# Side chain by side chain: a minibinder against a tail fiber assembly protein

The starting design was a 74-residue helical minibinder, and its target was a tail fiber assembly protein, possibly a single domain of it.

Target sequence: MDNPETLLPKFFAFEDALMLEHVEGAIEITEQQYNEALAAKIAGRKAFVRDGELVIFSGIMRPIWNCEDGSTKEIDEQELIPEGWTDKERKTAFDRWMDGEWVTDISAKYIDEFNQVDNLRRSLYFAMVDQLASEANIKRLQGKEAEAIELERQAIAAREKIQLDHPWPVNPEA

Starting binder sequence: SELSPSQQAAAEILKGSFKFQRMVLEFKRLARENGLLTAEGAAIVERDKQQALAKLKAEFPEYDDEVFLWFLNQ

Predicted starting complex, target first:
Amino acid sequence: MDNPETLLPKFFAFEDALMLEHVEGAIEITEQQYNEALAAKIAGRKAFVRDGELVIFSGIMRPIWNCEDGSTKEIDEQELIPEGWTDKERKTAFDRWMDGEWVTDISAKYIDEFNQVDNLRRSLYFAMVDQLASEANIKRLQGKEAEAIELERQAIAAREKIQLDHPWPVNPEA
Amino acid sequence: SELSPSQQAAAEILKGSFKFQRMVLEFKRLARENGLLTAEGAAIVERDKQQALAKLKAEFPEYDDEVFLWFLNQ
Repeated sequence: MDNPETLLPKFFAFEDALMLEHVEGAIEITEQQYNEALAAKIAGRKAFVRDGELVIFSGIMRPIWNCEDGSTKEIDEQELIPEGWTDKERKTAFDRWMDGEWVTDISAKYIDEFNQVDNLRRSLYFAMVDQLASEANIKRLQGKEAEAIELERQAIAAREKIQLDHPWPVNPEA
Repeated sequence: SELSPSQQAAAEILKGSFKFQRMVLEFKRLARENGLLTAEGAAIVERDKQQALAKLKAEFPEYDDEVFLWFLNQ
């Protein structure tokens, strides 16, 4: 009576090929591994021998981050992380990769936030405050003093609201 | 706004200095708070600008006053 193992079909993998007969350099794999790898290939996923073991891309993606510029992309969970990339999450645009970790550059963050507030305030003053002040001057030239005063009050209120709504960032060294 | 090419190169280097930028931003914060609507406010801003200029010259002595004033007048 033949051994059950000698009656079973044998399955092999070599590089990116699946085989039913041994060739030099191939590894023996289980029927389950063979079927899973074949299903992966049909689905357009990779399956190949890496370091003497069958690797089957799962189709489950994970994010990685470029250490130099902080950009992100997704790779298969079984894919090796390329050189210059990390699976450690970059949490802010001011994180820089240093000695195997993301370090937030607090100074760069503060400067950028200050400039954003300053630019936004100046844009809002031009759009919403300066027009009211200019109209007030026109009303005063027309002898419409009460209307001029009301427009000036509105201009001051608008300026104060812009400042309240867009506070300066806290200086981390203060 | 009319820096020479060599002064523009200096300005680009100074933009990369967080210490320099913080000194300029501290002046800007004070200047924006005082405003220029009154002669008193304008005088305060001018005084603070000259003080900021003196501090910048002491800390970054290799650069021209015109480069510092270009940043402080923004």

Every structure and outcome here was computed, and none was measured in the lab.

The binder lay with its second helix along the target. At one end, binder F18, Q21 and L25 gathered around target I111, while binder R22 paired with target E173. Farther along, binder L25, K28 and R29 leaned on target F114, and binder R29 and R32 reached target W168.

Each variant was compared with the parent sequence, meaning the best design up to that point. All mutations were in the binder, and any residue numbered above 74 belongs to the target.

## 1. K28L, R29V and R32N

K28 and R29 both touched F114, and R29 also met W168. R32 lay against W168 and formed a salt bridge with D118, close to the like charge of R122. Given these mutations, the model expected diminished binding.

The variant could not be placed on the target with confidence. Shortening three long, charged side chains may have cost packing against the aromatic rings, but no single mutation could be blamed.

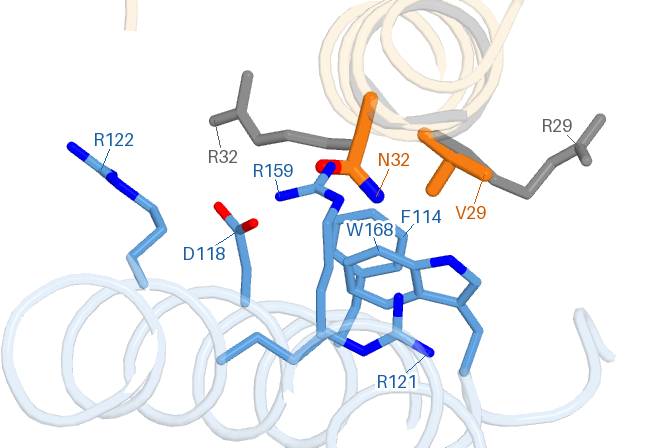
R32N and R29V laid onto the parent's pose near target F114, D118 and W168, with old side chains in gray, new ones in orange and target residues in blue. Only one of the repeated predictions is pictured each time, with dashes for its possible hydrogen bonds; the text counts only contacts that most of the models share.

## 2. E33D

E33, near the end of the second helix, had no steady contact with the target. E33D, when placed in the parent sequence, shifted predicted binding favorably and was carried forward.

D33 formed a salt bridge with R121 and a hydrogen bond to W168. Aspartate has the same charge as glutamate but is one carbon shorter, so the gain probably came from where it held its carboxylate.

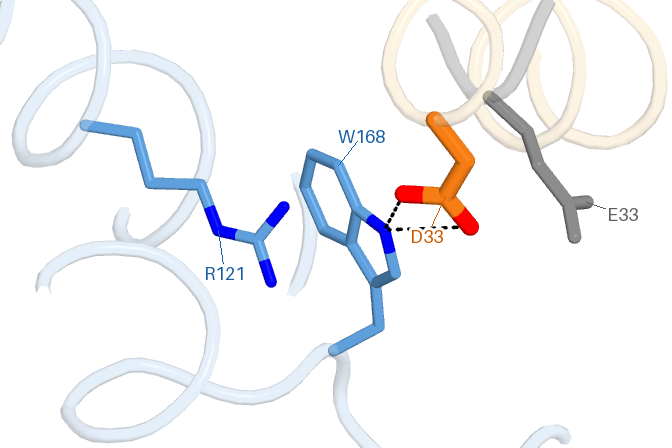
E33D beside target R121 and W168.

## 3. F18V, R29I and R32W

F18 rested on D105, S107, A108 and I111, and R29 spanned F114 and W168. R32, still beside D118 and W168, now also made a backbone hydrogen bond with R159. When these mutations were applied, predicted binding went down sharply.

No reliable bound structure emerged. Valine and isoleucine branch close to the backbone and tend to suit helices poorly, while tryptophan needs a lot of room. Any of these could have contributed.

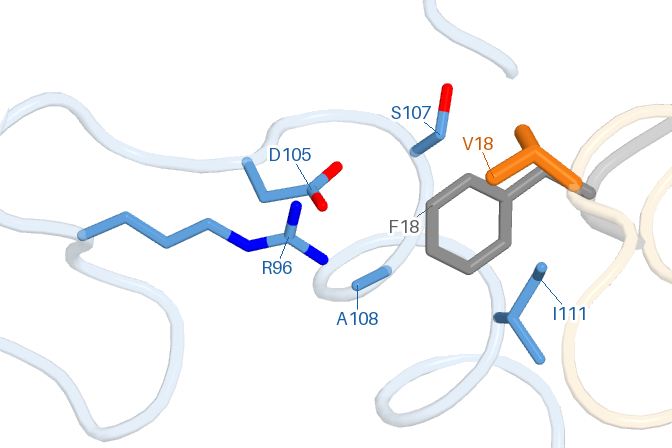
F18V laid onto the parent's pose, among target D105, S107, A108 and I111.

## 4. F18Y

This mutation added a hydroxyl to the ring covering D105, S107, A108 and I111. Introducing F18Y left predicted binding essentially intact, and the parent sequence kept F18.

Y18 preserved the packing and gained a hydrogen bond to D105. Such bonds often replace ones already made with water, which may be why this one brought no clear benefit.

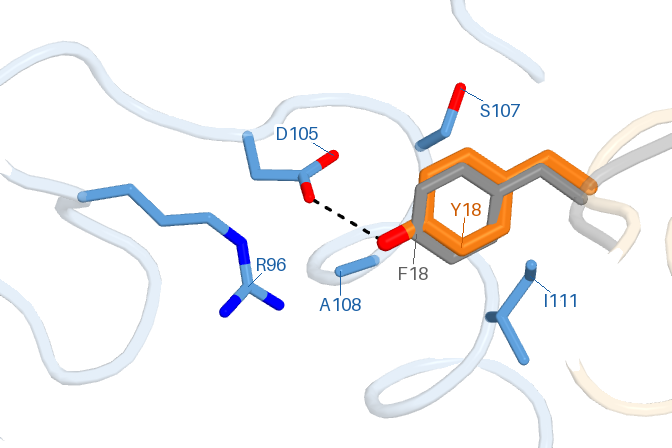
F18Y with target D105, S107, A108 and I111.

## 5. D33I

D33 held a salt bridge to R121 and a hydrogen bond to W168. With D33I, computed binding came out far weaker than for the parent sequence.

The model found no convincing way to seat the variant. An isoleucine side chain can make neither polar contact. Yet the starting design had docked without them, so a branched, greasy group beside R121 probably carried a cost of its own.

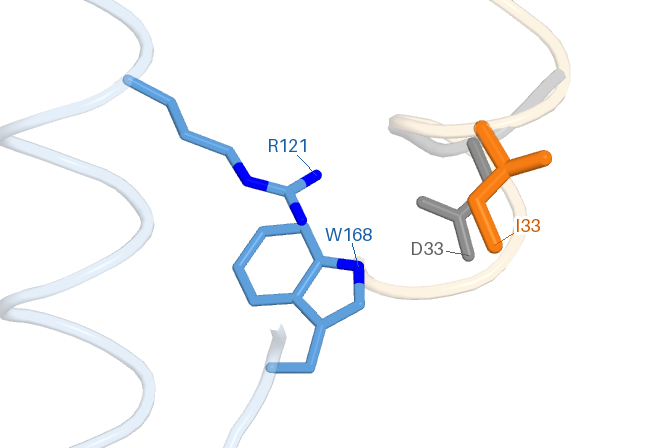
D33I superimposed on the parent's pose, next to target R121 and W168.

## 6. L25I, R29N and D33E

L25 sat against I111 and F114, R29 against F114 and W168, and D33 engaged R121 and W168. Given these three mutations, the model expected greatly diminished binding.

The binder's placement was uncertain. D33E undid the gain of variant 2, but the size of the drop suggested that L25I, R29N or both also hurt, perhaps by loosening the packing around F114.

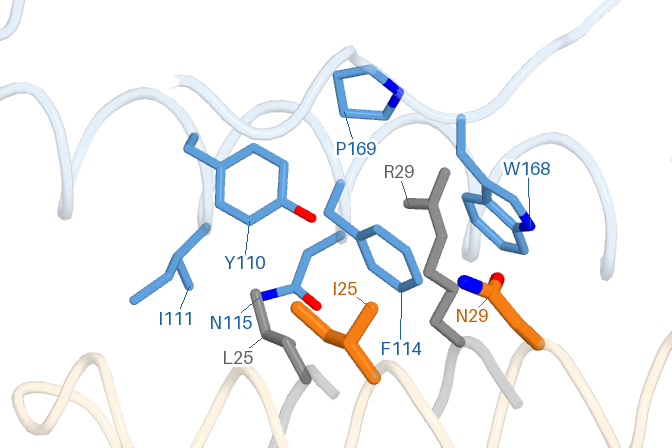
R29N and L25I near target Y110, I111, F114 and W168.

## 7. K28Y

K28 lay against F114, midway along the interface. K28Y, when placed in the parent sequence, shifted predicted binding very unfavorably.

With no trustworthy complex to inspect, the contacts did not explain so large a loss. One possibility is that a flexible lysine fitted beside F114 where a rigid ring could not.

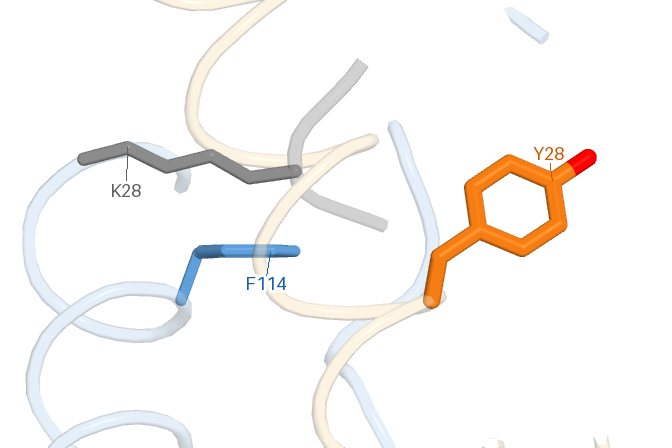
K28Y laid onto the parent's pose beside target F114.

## 8. R22H, K28L and R29F

R22 formed a salt bridge with E173 and a hydrogen bond to S107. K28 and R29 flanked F114, with R29 extending to W168. When these mutations were applied, predicted binding fell steeply.

The model settled on no dependable arrangement. Positions 28 and 29 had again lost their long, basic side chains, which might have mattered, though that could not be separated from the effect of R22H.

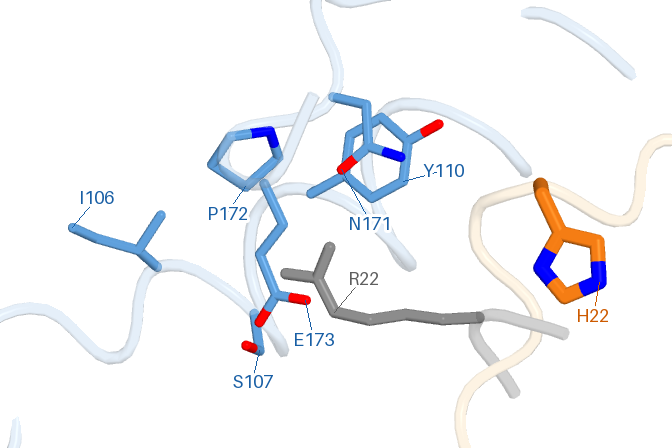
R22H superimposed on the parent's pose, near target S107, Y110 and E173.

## 9. R22K

Here the arginine that reached S107 and E173 was exchanged for another positive residue. Introducing R22K left predicted binding about where it was, and the parent sequence did not change.

K22 retained the hydrogen bond and the salt bridge, and it lay against S107 and I111. Lysine apparently did much the same job as arginine.

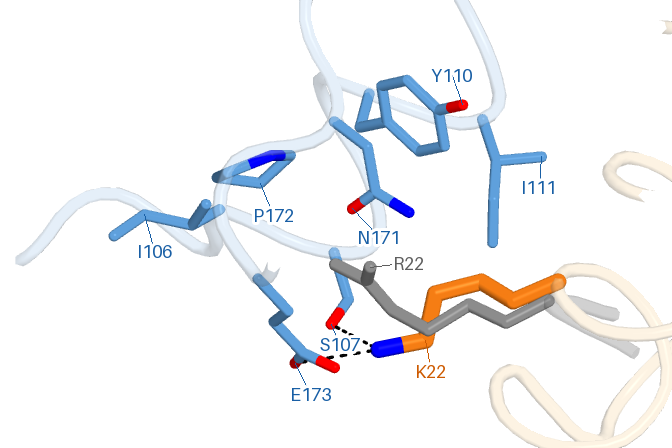
R22K with target S107, I111 and E173.

## 10. F18R, R29W and D33F

F18 covered the patch from D105 to I111, R29 touched F114 and W168, and D33 bonded to R121 and W168. With these mutations, modelled binding came out much weaker than for the parent sequence.

No credible docking was found. Variant 5 made the hydrophobic residue at position 33 a reasonable suspect, but the other two mutations may have shared the blame.

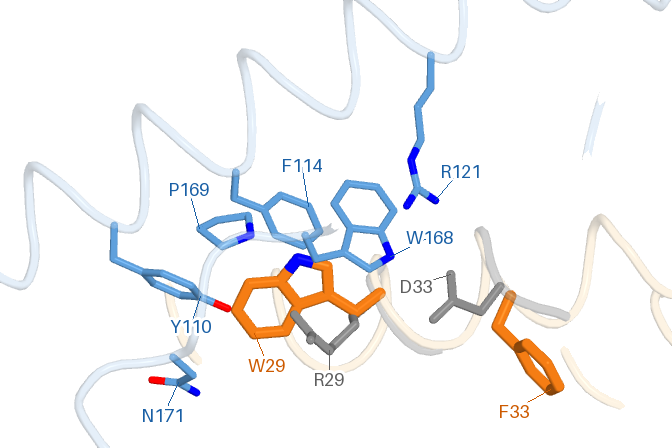
D33F and R29W laid onto the parent's pose, around target F114, R121 and W168.

## 11. R32D

R32 paired with D118, rested on W168 and made a backbone hydrogen bond with R159, while sitting near the positive R122. Given this charge reversal, the model expected greatly improved binding, and R32D joined the parent sequence.

D32 formed a salt bridge with R121, hydrogen bonded to Y125 and Q163, and nestled against Y125 and W168. Backbone hydrogen bonds linked it to R159 and Q163. In the binder's following loop, L37 came to rest on I156 and R159.

A short acid seemed to suit this polar, arginine-rich site well enough to outweigh the nearby negative charge of D118. The original salt bridge had been no guarantee that arginine was the best choice.

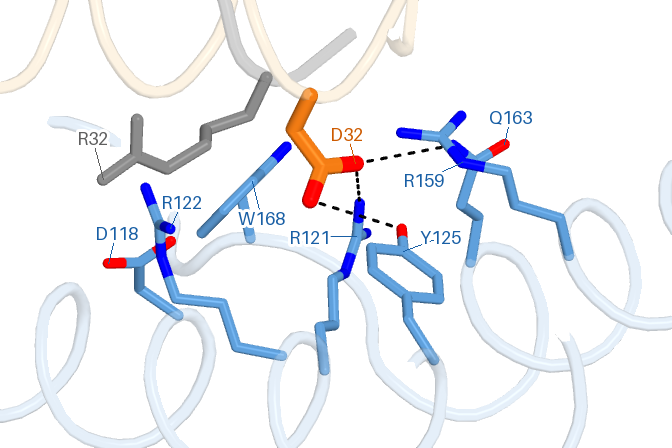
R32D among target D118, R121, Y125, R159, Q163 and W168.

## 12. F18N, R22I and L36G

F18 still covered D105, S107, A108 and I111, and R22 paired with E173. L36, in the loop, had no steady target contact. These mutations, when placed in the parent sequence, shifted predicted binding favorably, and all three were kept.

N18 hydrogen bonded to D105 while touching S107 and I111. I22 gave up the salt bridge and settled against S107, Y110 and I111. G36 only grazed R159, but nearby D32 gained a salt bridge to that arginine, G35 made a backbone hydrogen bond with it, and L37 reached A155.

Glycine may have let the loop bend closer, and isoleucine may have suited the nonpolar surface of Y110 and I111. None of the three was tested alone, so the credit belonged to the set.

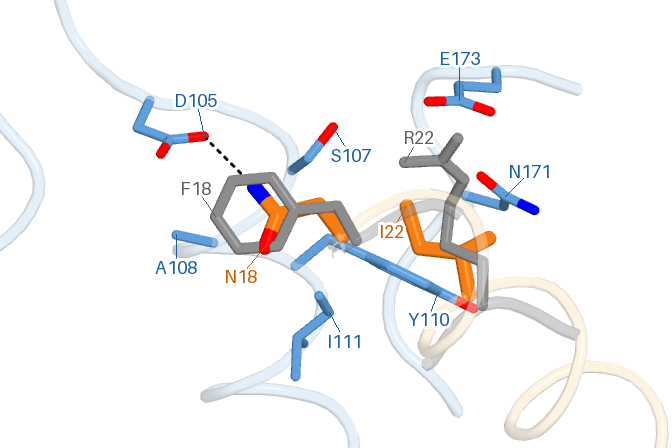
F18N and R22I with target D105, S107, Y110, I111 and E173.

## 13. L37F, A39P and A43E

L37 lay on A155, I156 and R159, whereas A39 and A43, in the third helix, had no steady contact with the target. When these mutations were applied, predicted binding stayed roughly flat, and none was kept.

F37 held the same contacts and extended to V129 and A133, while P39 and E43 remained unengaged. Either the extra packing added little or the other mutations offset it.

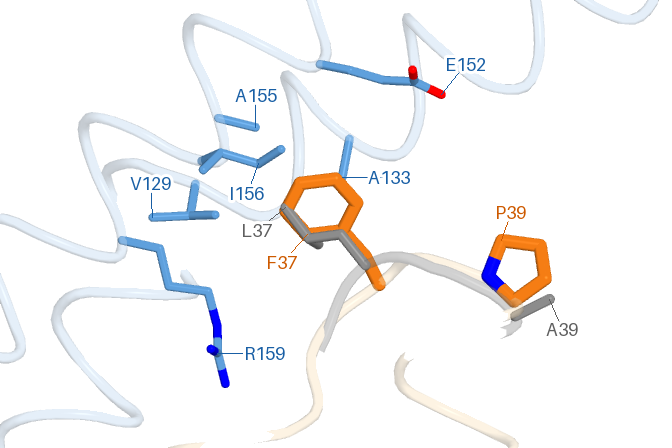
L37F and A39P, shown with target V129, A133, A155, I156 and R159.

## 14. E26Q, D32R and G36D

E26 just brushed N171, as G36 did R159. D32 sat within the network of R121, Y125, R159 and Q163. Introducing these mutations lowered predicted binding.

Q26 still skimmed N171, and D36 found no steady partner. R32 returned to D118 and lost the aspartate's side-chain bonds. The contacts of G35 with R159 and L37 with A155 also disappeared. Variant 11 pointed to D32R as a likely cause, though losing the loop glycine may have added to it.

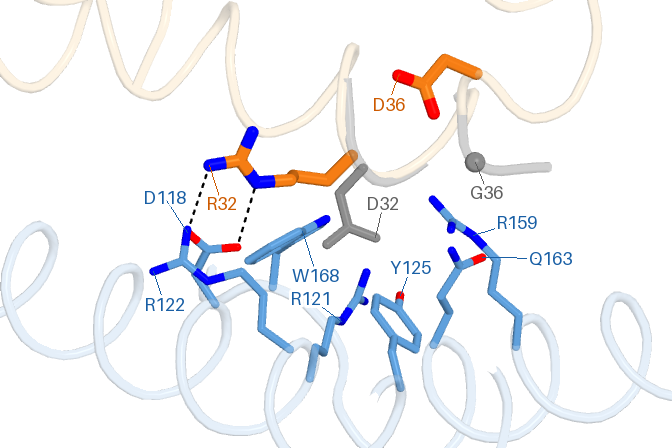
D32R and G36D near target D118, R121, Y125, R159 and Q163.

## 15. D32L

D32 formed salt bridges with R121 and R159 and hydrogen bonds with Y125 and Q163. Leucine has a similar branched shape but is nonpolar. With D32L, predicted binding came out weaker than for the parent sequence, so D32 stayed.

L32 retained only the contact with W168 and the backbone hydrogen bond with R159, and L37 slipped off A155. R29 gained hydrogen bonds to Y110 and the backbone of P169, apparently too little to compensate. This suggested that the value of D32 lay largely in its carboxylate.

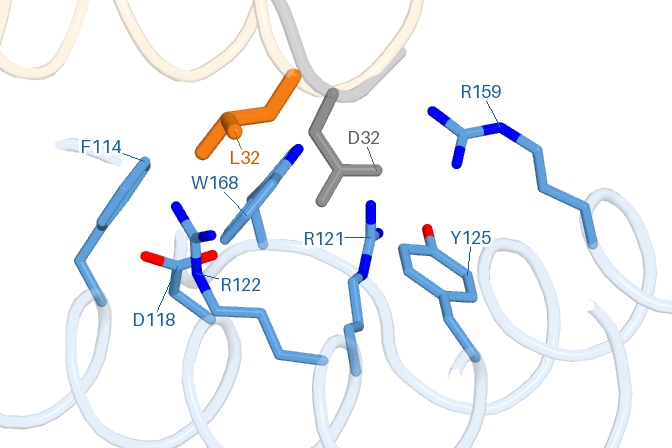
D32L among target R121, Y125, R159 and W168.

## The best design and what this target favors

Variant 12 was the best design overall. It differed from the start by F18N, R22I, R32D, E33D and L36G, and it was predicted to bind far better, with a confidently modelled interface.

Final binder sequence: SELSPSQQAAAEILKGSNKFQIMVLEFKRLADDNGGLTAEGAAIVERDKQQALAKLKAEFPEYDDEVFLWFLNQ

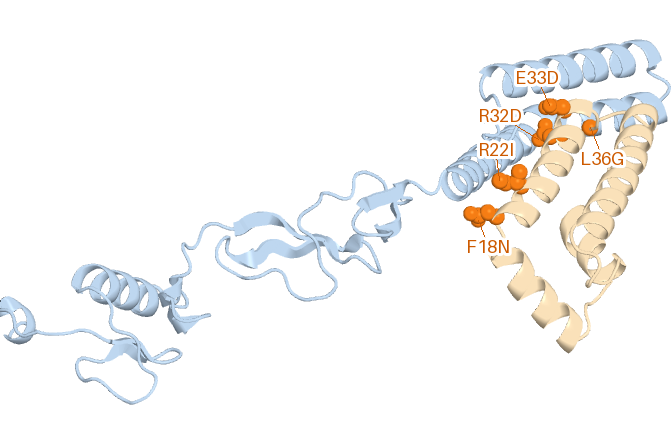
The final complex, with the target in pale blue, the binder in pale orange and side chains that differ from the start as orange spheres.

Above all, the predictions favor short acidic side chains at binder positions 32 and 33, facing target R121, Y125, R159, Q163 and W168. In single mutations, aspartate outranked arginine and leucine at 32, and glutamate and isoleucine at 33.

In the middle of the helix, they favor keeping binder L25, K28 and R29, whose aliphatic portions can lie against target I111, F114 and W168. Every variant that altered this group ranked lower, although only K28Y was tested alone.

Around target S107 and I111, where binder Q21 also sat, there was more freedom. Position 18 accepted phenylalanine or tyrosine, and position 22 arginine or lysine. The favored combination was a small polar N18 and a hydrophobic I22 together with a flexible G36. In that loop, binder G35 offered a backbone bond to target R159, and a hydrophobic residue at 37 covered target A155 and I156.

The predictions argue against positive or hydrophobic residues at 32, hydrophobic ones at 33, tyrosine at 28, and replacing several of the central packing residues at once.